Changing a nanobody one residue at a time against a SleB domain protein

The target is a cell wall hydrolase SleB domain-containing protein, with this sequence: MLIQGAILCLAMNIYHEARGEPVKGQIAVGTVTMNRANWDVKEICPVVYAPKQFSWTSLHKHPHRHPPQHDKSWQRAQRLAQWIVEGKLADVTKGATFFHAHSARPAWRHAFQRTVVIGNHVFYASR

The starting binder is a nanobody: DVQLQASGGGSVQAGGSLRLSCVASQNMSSIKIVGWYRQVPGSQRERVALIRVGRTDYAGSVEGRFTISRDNAKNSIYLQMNNLKPEDSAVYYCRAIRSSDYWGQGTQVTVSS

Folding the sequences together gives this model.
Amino acid sequence: MLIQGAILCLAMNIYHEARGEPVKGQIAVGTVTMNRANWDVKEICPVVYAPKQFSWTSLHKHPHRHPPQHDKSWQRAQRLAQWIVEGKLADVTKGATFFHAHSARPAWRHAFQRTVVIGNHVFYASR
Amino acid sequence: DVQLQASGGGSVQAGGSLRLSCVASQNMSSIKIVGWYRQVPGSQRERVALIRVGRTDYAGSVEGRFTISRDNAKNSIYLQMNNLKPEDSAVYYCRAIRSSDYWGQGTQVTVSS
């Protein structure tokens, strides 16, 4: 229950933030989430659903409702979340805790160090 | 199903060293994430050091002074703490993640000025 609930919260974030990205980009978003949680399983759900952390949580009418079980992107998000939480995948983001779409130009990006570009996302770590 | 037993805490003067140990009740070779966290009463638990695939992470306040290591043959996790400072005083918890999130009972470290 404890680790399974956290895996589902992580999978929700992967699904909503990155389901259209290549697999490496989905792993990257999940890893950023874990880096923000300091790899503390109890902090994963709070990190995902905290106000202003990931906009999809405030834009959806039912942000806690899981996608349909037959949704292949949801199935993949769950498998990737499981592997990420268990530590089986390398950190492809070089410790990133922020990202934005390549097309966006958020002002905050100048305060952080760019680490990698994966798919349509640009990743950043604290200096 | 995994029990972690932490030890090696104690009192030490500033500038001193301690080595924390954490022994697991089961074989650790399949456990990919191990770490040490610390907590001062009234504060949130803080990550001190973490070993994960391809990375070892440290809190900025301890980098260069603390070293996490693991010895799978001894089912053990270690934290070598050098050049200790009074702000390092806390209860230190070892941790392992596999199918569940496992925590040690904690060991007190007290650094006097």

Residues are numbered sequentially along each chain, with no antibody numbering scheme. However plausible they look, all structures and binding effects here are computed and not measured.

The site spans helices and loops of the target, including a stretch around W39 and another from E86 to D91. At the start, binder residues I33, L50 and R52 lie against target W39, while binder Y37 and R95 hydrogen-bond to the nearby target backbone. Each trial makes one change to the template, meaning the best design so far.

Trial 1 is V53N, and the variant is predicted to associate with the target far less readily than the template. In the binder's CDR2, V53 packs against target A90, but with asparagine there no reliable bound pose emerges. A polar amide is probably a poor partner for alanine's methyl group.

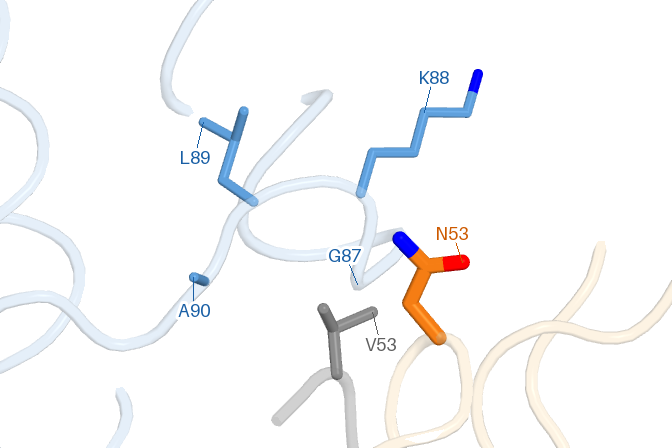
V53N near target G87, K88, L89 and A90, with the old side chain gray, the new one orange and target residues blue. The close-ups each come from a single predicted structure, whose polar contacts are dashed; the discussion ignores those that don't recur across predictions.

Trial 2, S99P in CDR3, is predicted to be highly detrimental to binding. The serine only grazes target I3, yet the proline variant has no dependable pose. So small a contact hardly explains this, though proline restricts the backbone and may distort the loop.

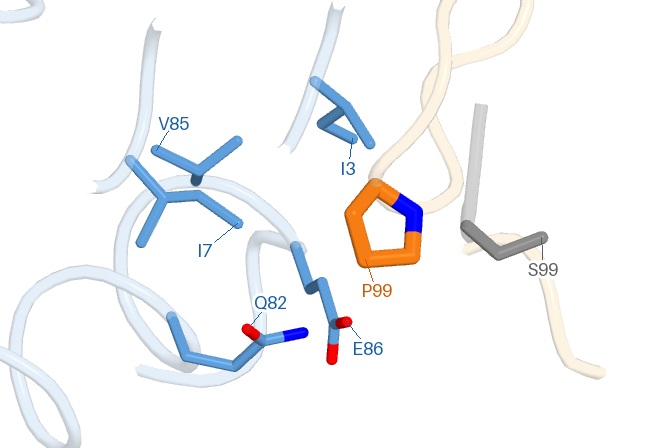
S99P laid onto the earlier design's pose, near target I3, V85 and E86.

Trial 3 makes I33L in CDR1, which should come out far ahead of the template if tested. Leucine keeps isoleucine's contacts with target W39 and G87 but gives up E86. Binder I97 now packs against E86, and binder K32 shifts from target G87 to K88. Moving the side chain's branch away from the backbone may let both loops settle more comfortably. I33L enters the template.

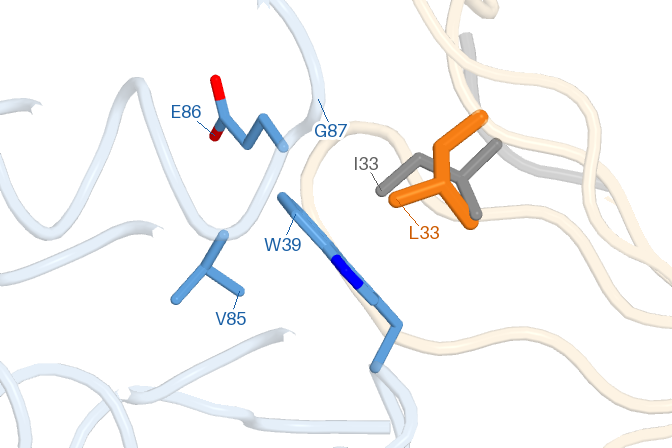
I33L beside target W39, E86 and G87.

In trial 4, R52H is expected to weaken the complex greatly. This CDR2 arginine hydrogen-bonds to target N35, packs against W39 and D91, and forms a salt bridge with D91. Histidine, shorter and mostly uncharged, probably cannot span these partners, and the variant's placement is uncertain.

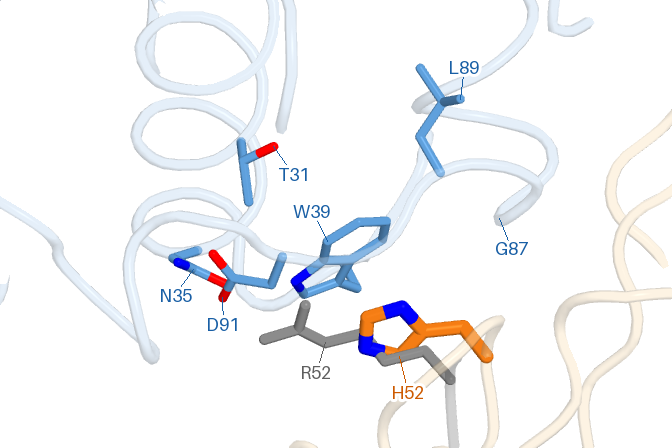
R52H among target N35, W39 and D91.

Trial 5 is D101N, and the modelled grip on the target loosens sharply. In CDR3, D101 rests against target V41 and lies near the like charge of D40. Removing that repulsion might seem helpful, but the asparagine variant finds no convincing pose. The contacts do not explain why; perhaps the aspartate supports the loop's shape.

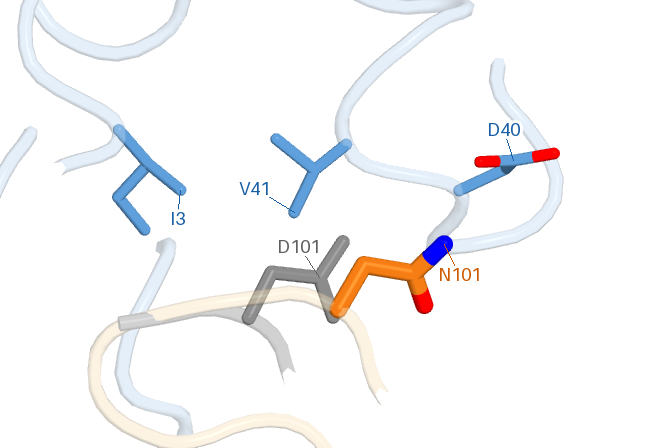
D101N near target D40 and V41.

With R52Y in trial 6, the binder is predicted to associate far less readily than the template, and it cannot be placed with confidence. Tyrosine could in principle stack on target W39 and donate a hydrogen bond, but it has no positive charge to offer D91.

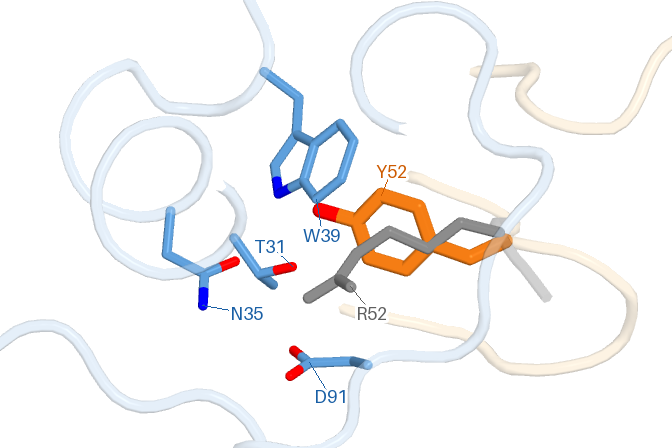
R52Y laid onto the earlier design's pose, near target N35, W39 and D91.

Trial 7, Y102H, is computed to be about neutral for binding. Neither ring makes lasting contact with the target from this CDR3 position, which probably explains the indifference. The template keeps Y102.

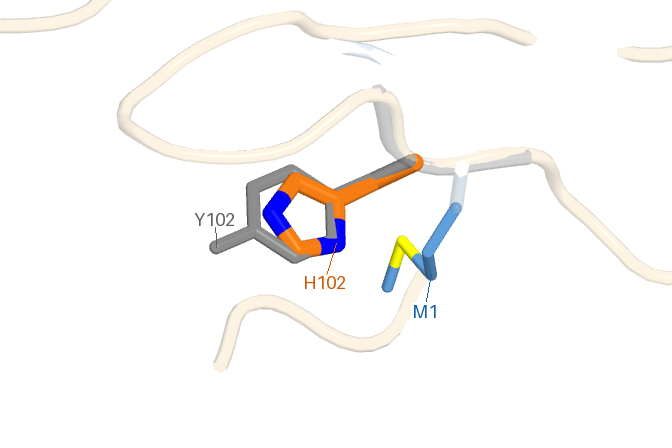
Y102H with target M1.

Trial 8 makes R95Q, which should fall far behind the template in a test. From CDR3, R95 hydrogen-bonds to the backbone of target W39, whereas glutamine only brushes that residue. Glutamine can donate hydrogen bonds too, but it appears too short to make this one.

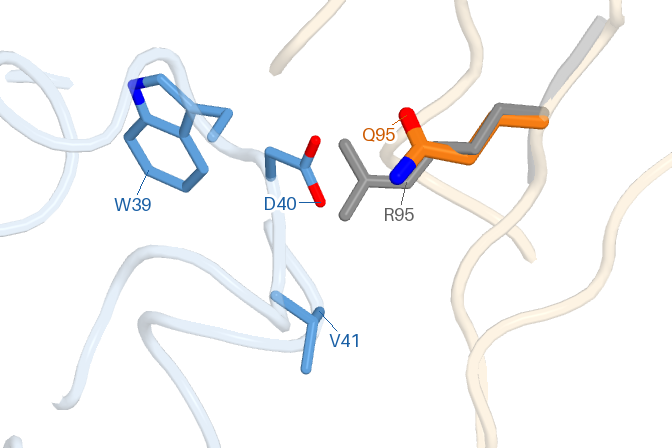
R95Q near target W39, D40 and V41.

In trial 9, L50I is expected to leave the complex about as stable as before. Both side chains pack against target W39 from CDR2, although binder I97 loses its contact with target E86 in the variant. The tryptophan seems to accept either hydrophobic shape here. L50 stays.

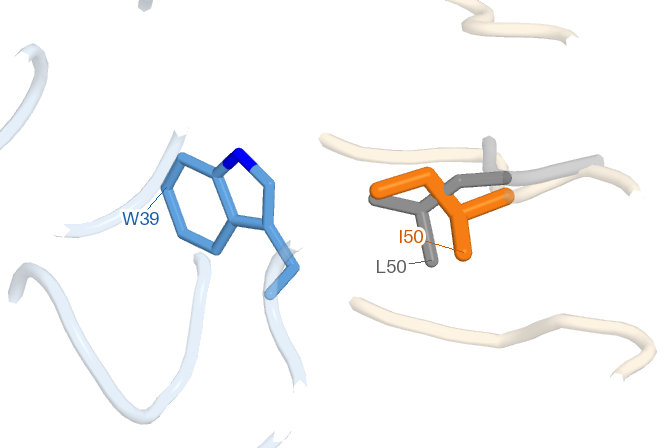
L50I beside target W39.

Trial 10 is R95V, and the predicted hold on the target slackens greatly, with no trustworthy pose. Valine's side chain cannot replace arginine's hydrogen bond to the backbone of target W39. Together with R95Q, this suggests that the position needs a donor with long reach.

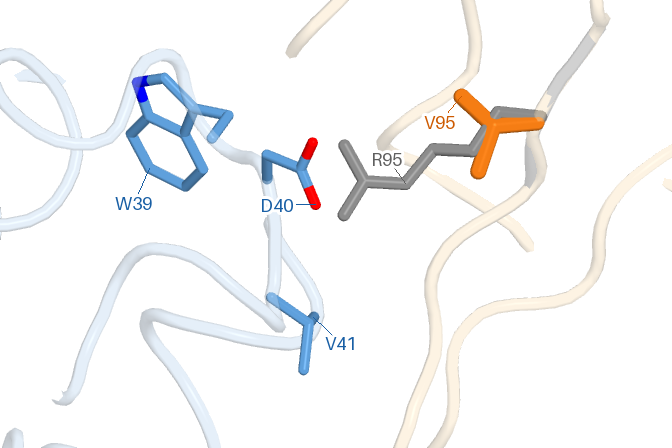
R95V laid onto the earlier design's pose, near target W39, D40 and V41.

The L33F variant of trial 11 is predicted to bind far less readily than the template. Phenylalanine still touches target W39 and G87, as leucine does, but the binder's framework loses contacts. Y37 gives up its hydrogen bond to the backbone of target N38, and R45 loses both a salt bridge with target D40 and an unfavorable approach to K42. The larger ring may push the framework away, a reminder to look beyond the changed residue.

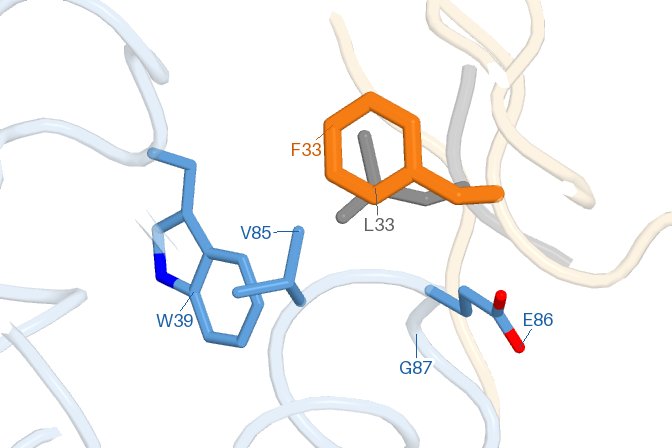
L33F beside target W39, E86 and G87.

Trial 12, R52L, is modelled as strongly detrimental and yields no settled pose. Leucine could supply a hydrophobic surface for target W39, but neither arginine's hydrogen bond to N35 nor its salt bridge with D91. Packing alone seems insufficient.

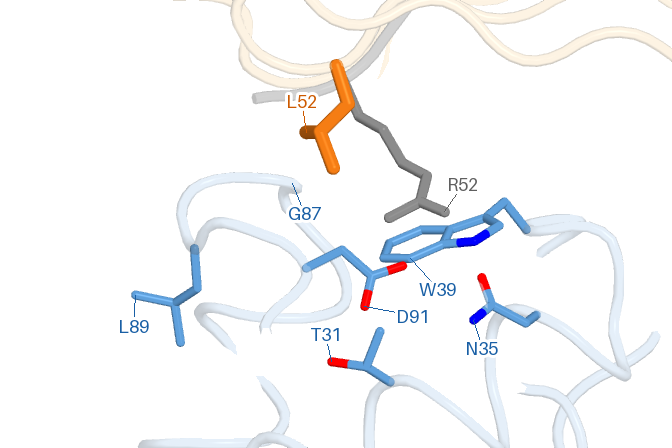
R52L laid onto the earlier design's pose, near target N35, W39 and D91.

Trial 13 makes R52K, which would be expected to finish far behind the template. Lysine keeps the positive charge, yet the bound arrangement is again uncertain. Arginine's flat guanidinium group, with its several donors, may be what lets one side chain engage target N35, W39 and D91 together.

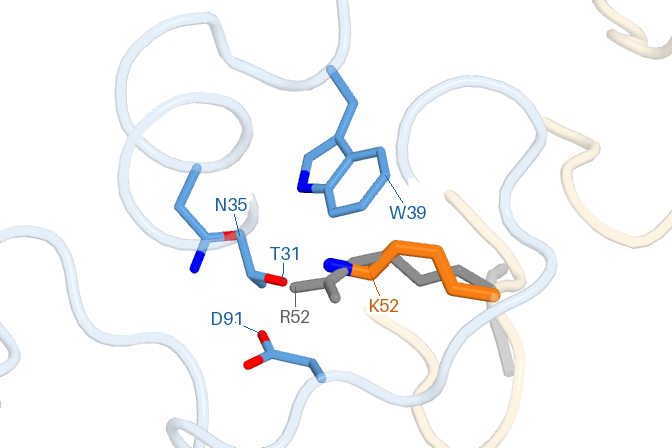
R52K among target N35, W39 and D91.

In trial 14, R52D is predicted to destabilize the complex severely, and no reliable pose is found. Aspartate is much shorter than arginine and would bring a negative charge toward target D91, presumably trading attraction for repulsion.

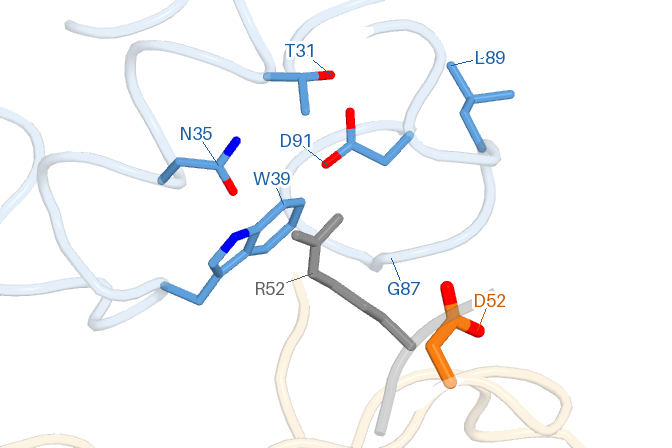
R52D laid onto the earlier design's pose, near target N35, W39 and D91.

Trial 15 is K32N in CDR1, and the computed grip tightens. The lysine packs against target K88, while asparagine touches both K88 and G87. A shorter, neutral side chain may fit closer to this loop and avoids setting one lysine against another. K32N joins I33L in the template.

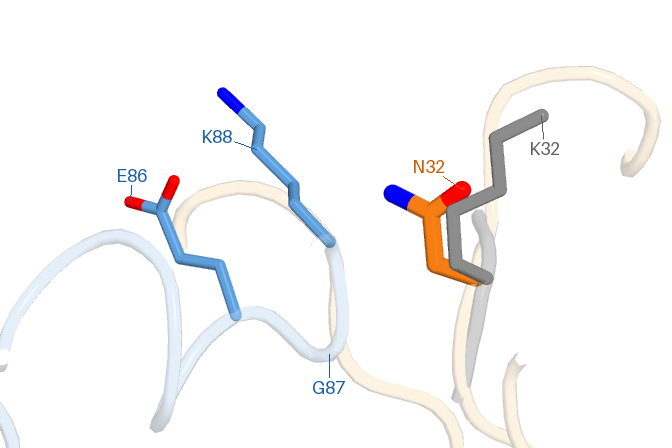
K32N beside target E86, G87 and K88.

Trial 16 repeats R52D, now alongside N32, and the variant is predicted to associate far less readily than the template. Once more it has no credible pose. The change in CDR1 apparently cannot make up for losing arginine's contacts with target N35, W39 and D91.

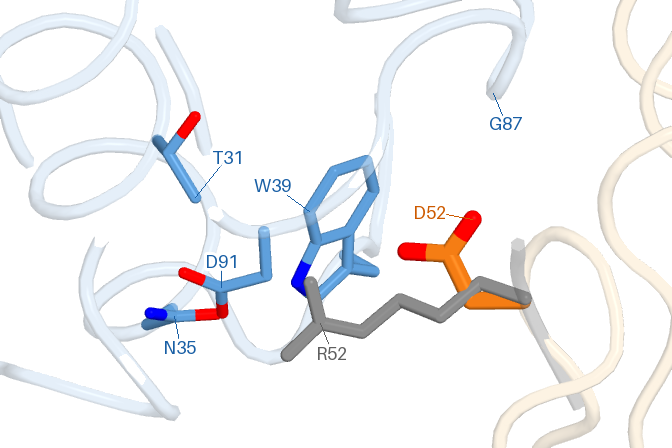
R52D among target N35, W39, G87 and D91.

Trial 17, S99Y, is predicted to be very harmful to binding. Tyrosine, like serine, only skims target I3 and E86. Elsewhere, binder V53 gains a contact with target K88 and binder R55 a salt bridge with D91, so the contacts do not account for the loss. Given the proline result, this part of CDR3 may prefer a small, unconstrained residue.

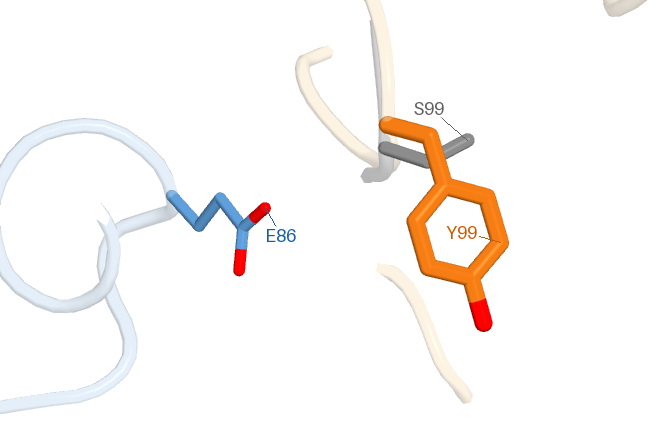
S99Y near target E86.

Trial 18 makes I97M in CDR3, which should come out ahead of the template if tested. Isoleucine packs only against target E86, whereas methionine also reaches I3 and V85. Its longer, flexible side chain probably covers hydrophobic surface that the branched one cannot. I97M is carried forward.

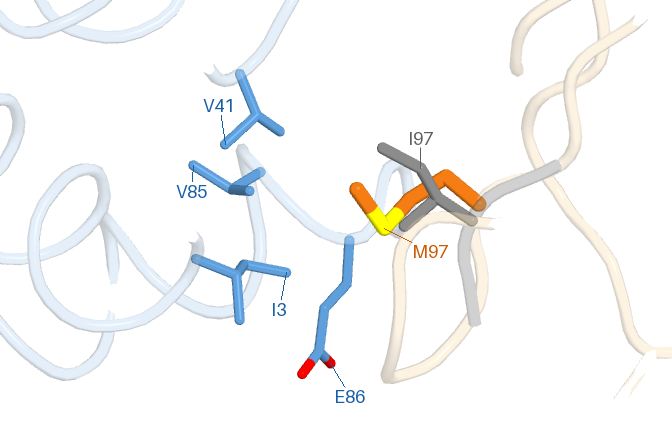
I97M among target I3, V41, V85 and E86.

In trial 19, R55A is expected to weaken the complex. This CDR2 arginine lies against target D91, while alanine keeps no steady contact with the target. The loss probably reflects reduced packing, and perhaps the removal of a positive charge near the aspartate. R55 stays.

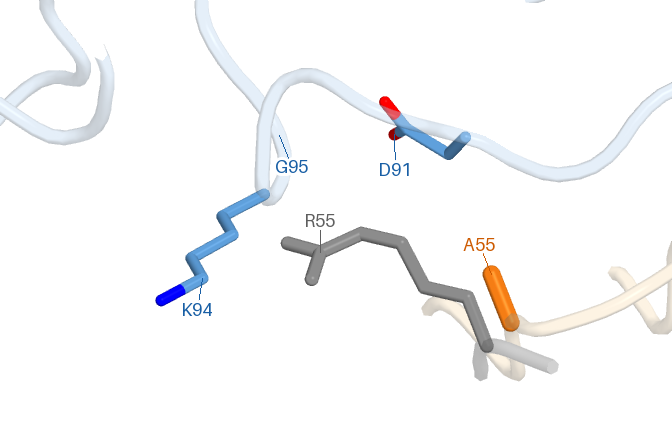
R55A near target D91, K94 and G95.

The best design carries K32N, I33L and I97M. It has a confidently modelled interface and is predicted to bind far better than the starting nanobody: DVQLQASGGGSVQAGGSLRLSCVASQNMSSINLVGWYRQVPGSQRERVALIRVGRTDYAGSVEGRFTISRDNAKNSIYLQMNNLKPEDSAVYYCRAMRSSDYWGQGTQVTVSS

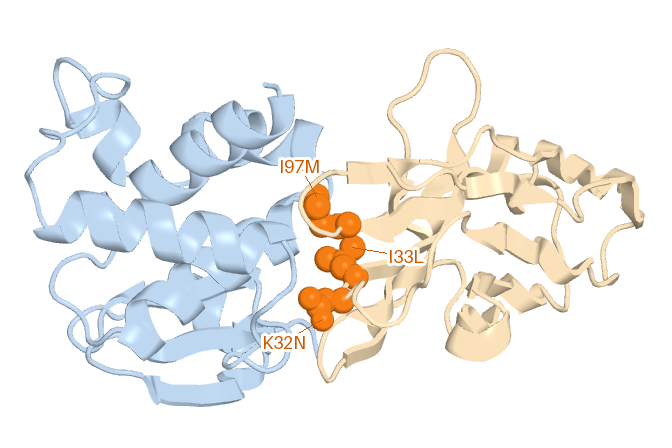
The whole final complex, with the target pale blue, the binder pale orange and the side chains that differ from the start as orange spheres.

The predictions favor a binder that surrounds target W39 and holds its neighbors with polar contacts. Arginine at binder position 52 links target N35, W39 and D91, and no replacement tried, even lysine, stands in for it. Arginine is also preferred at 95, where it reaches the W39 backbone, and at 55, beside D91. Framework residues Y37 and R45 appear to support the interface through target N38 and D40.

For packing, the models favor aliphatic side chains of a fitting shape: leucine at binder position 33, leucine or isoleucine at 50, valine at 53 against target A90, and methionine at 97 to reach target I3 and V85. Neutral asparagine is preferred to lysine at 32, next to target K88. The predictions argue against phenylalanine at 33, asparagine at 53 or 101, and proline or tyrosine at 99, where serine is best kept even though it scarcely meets the target.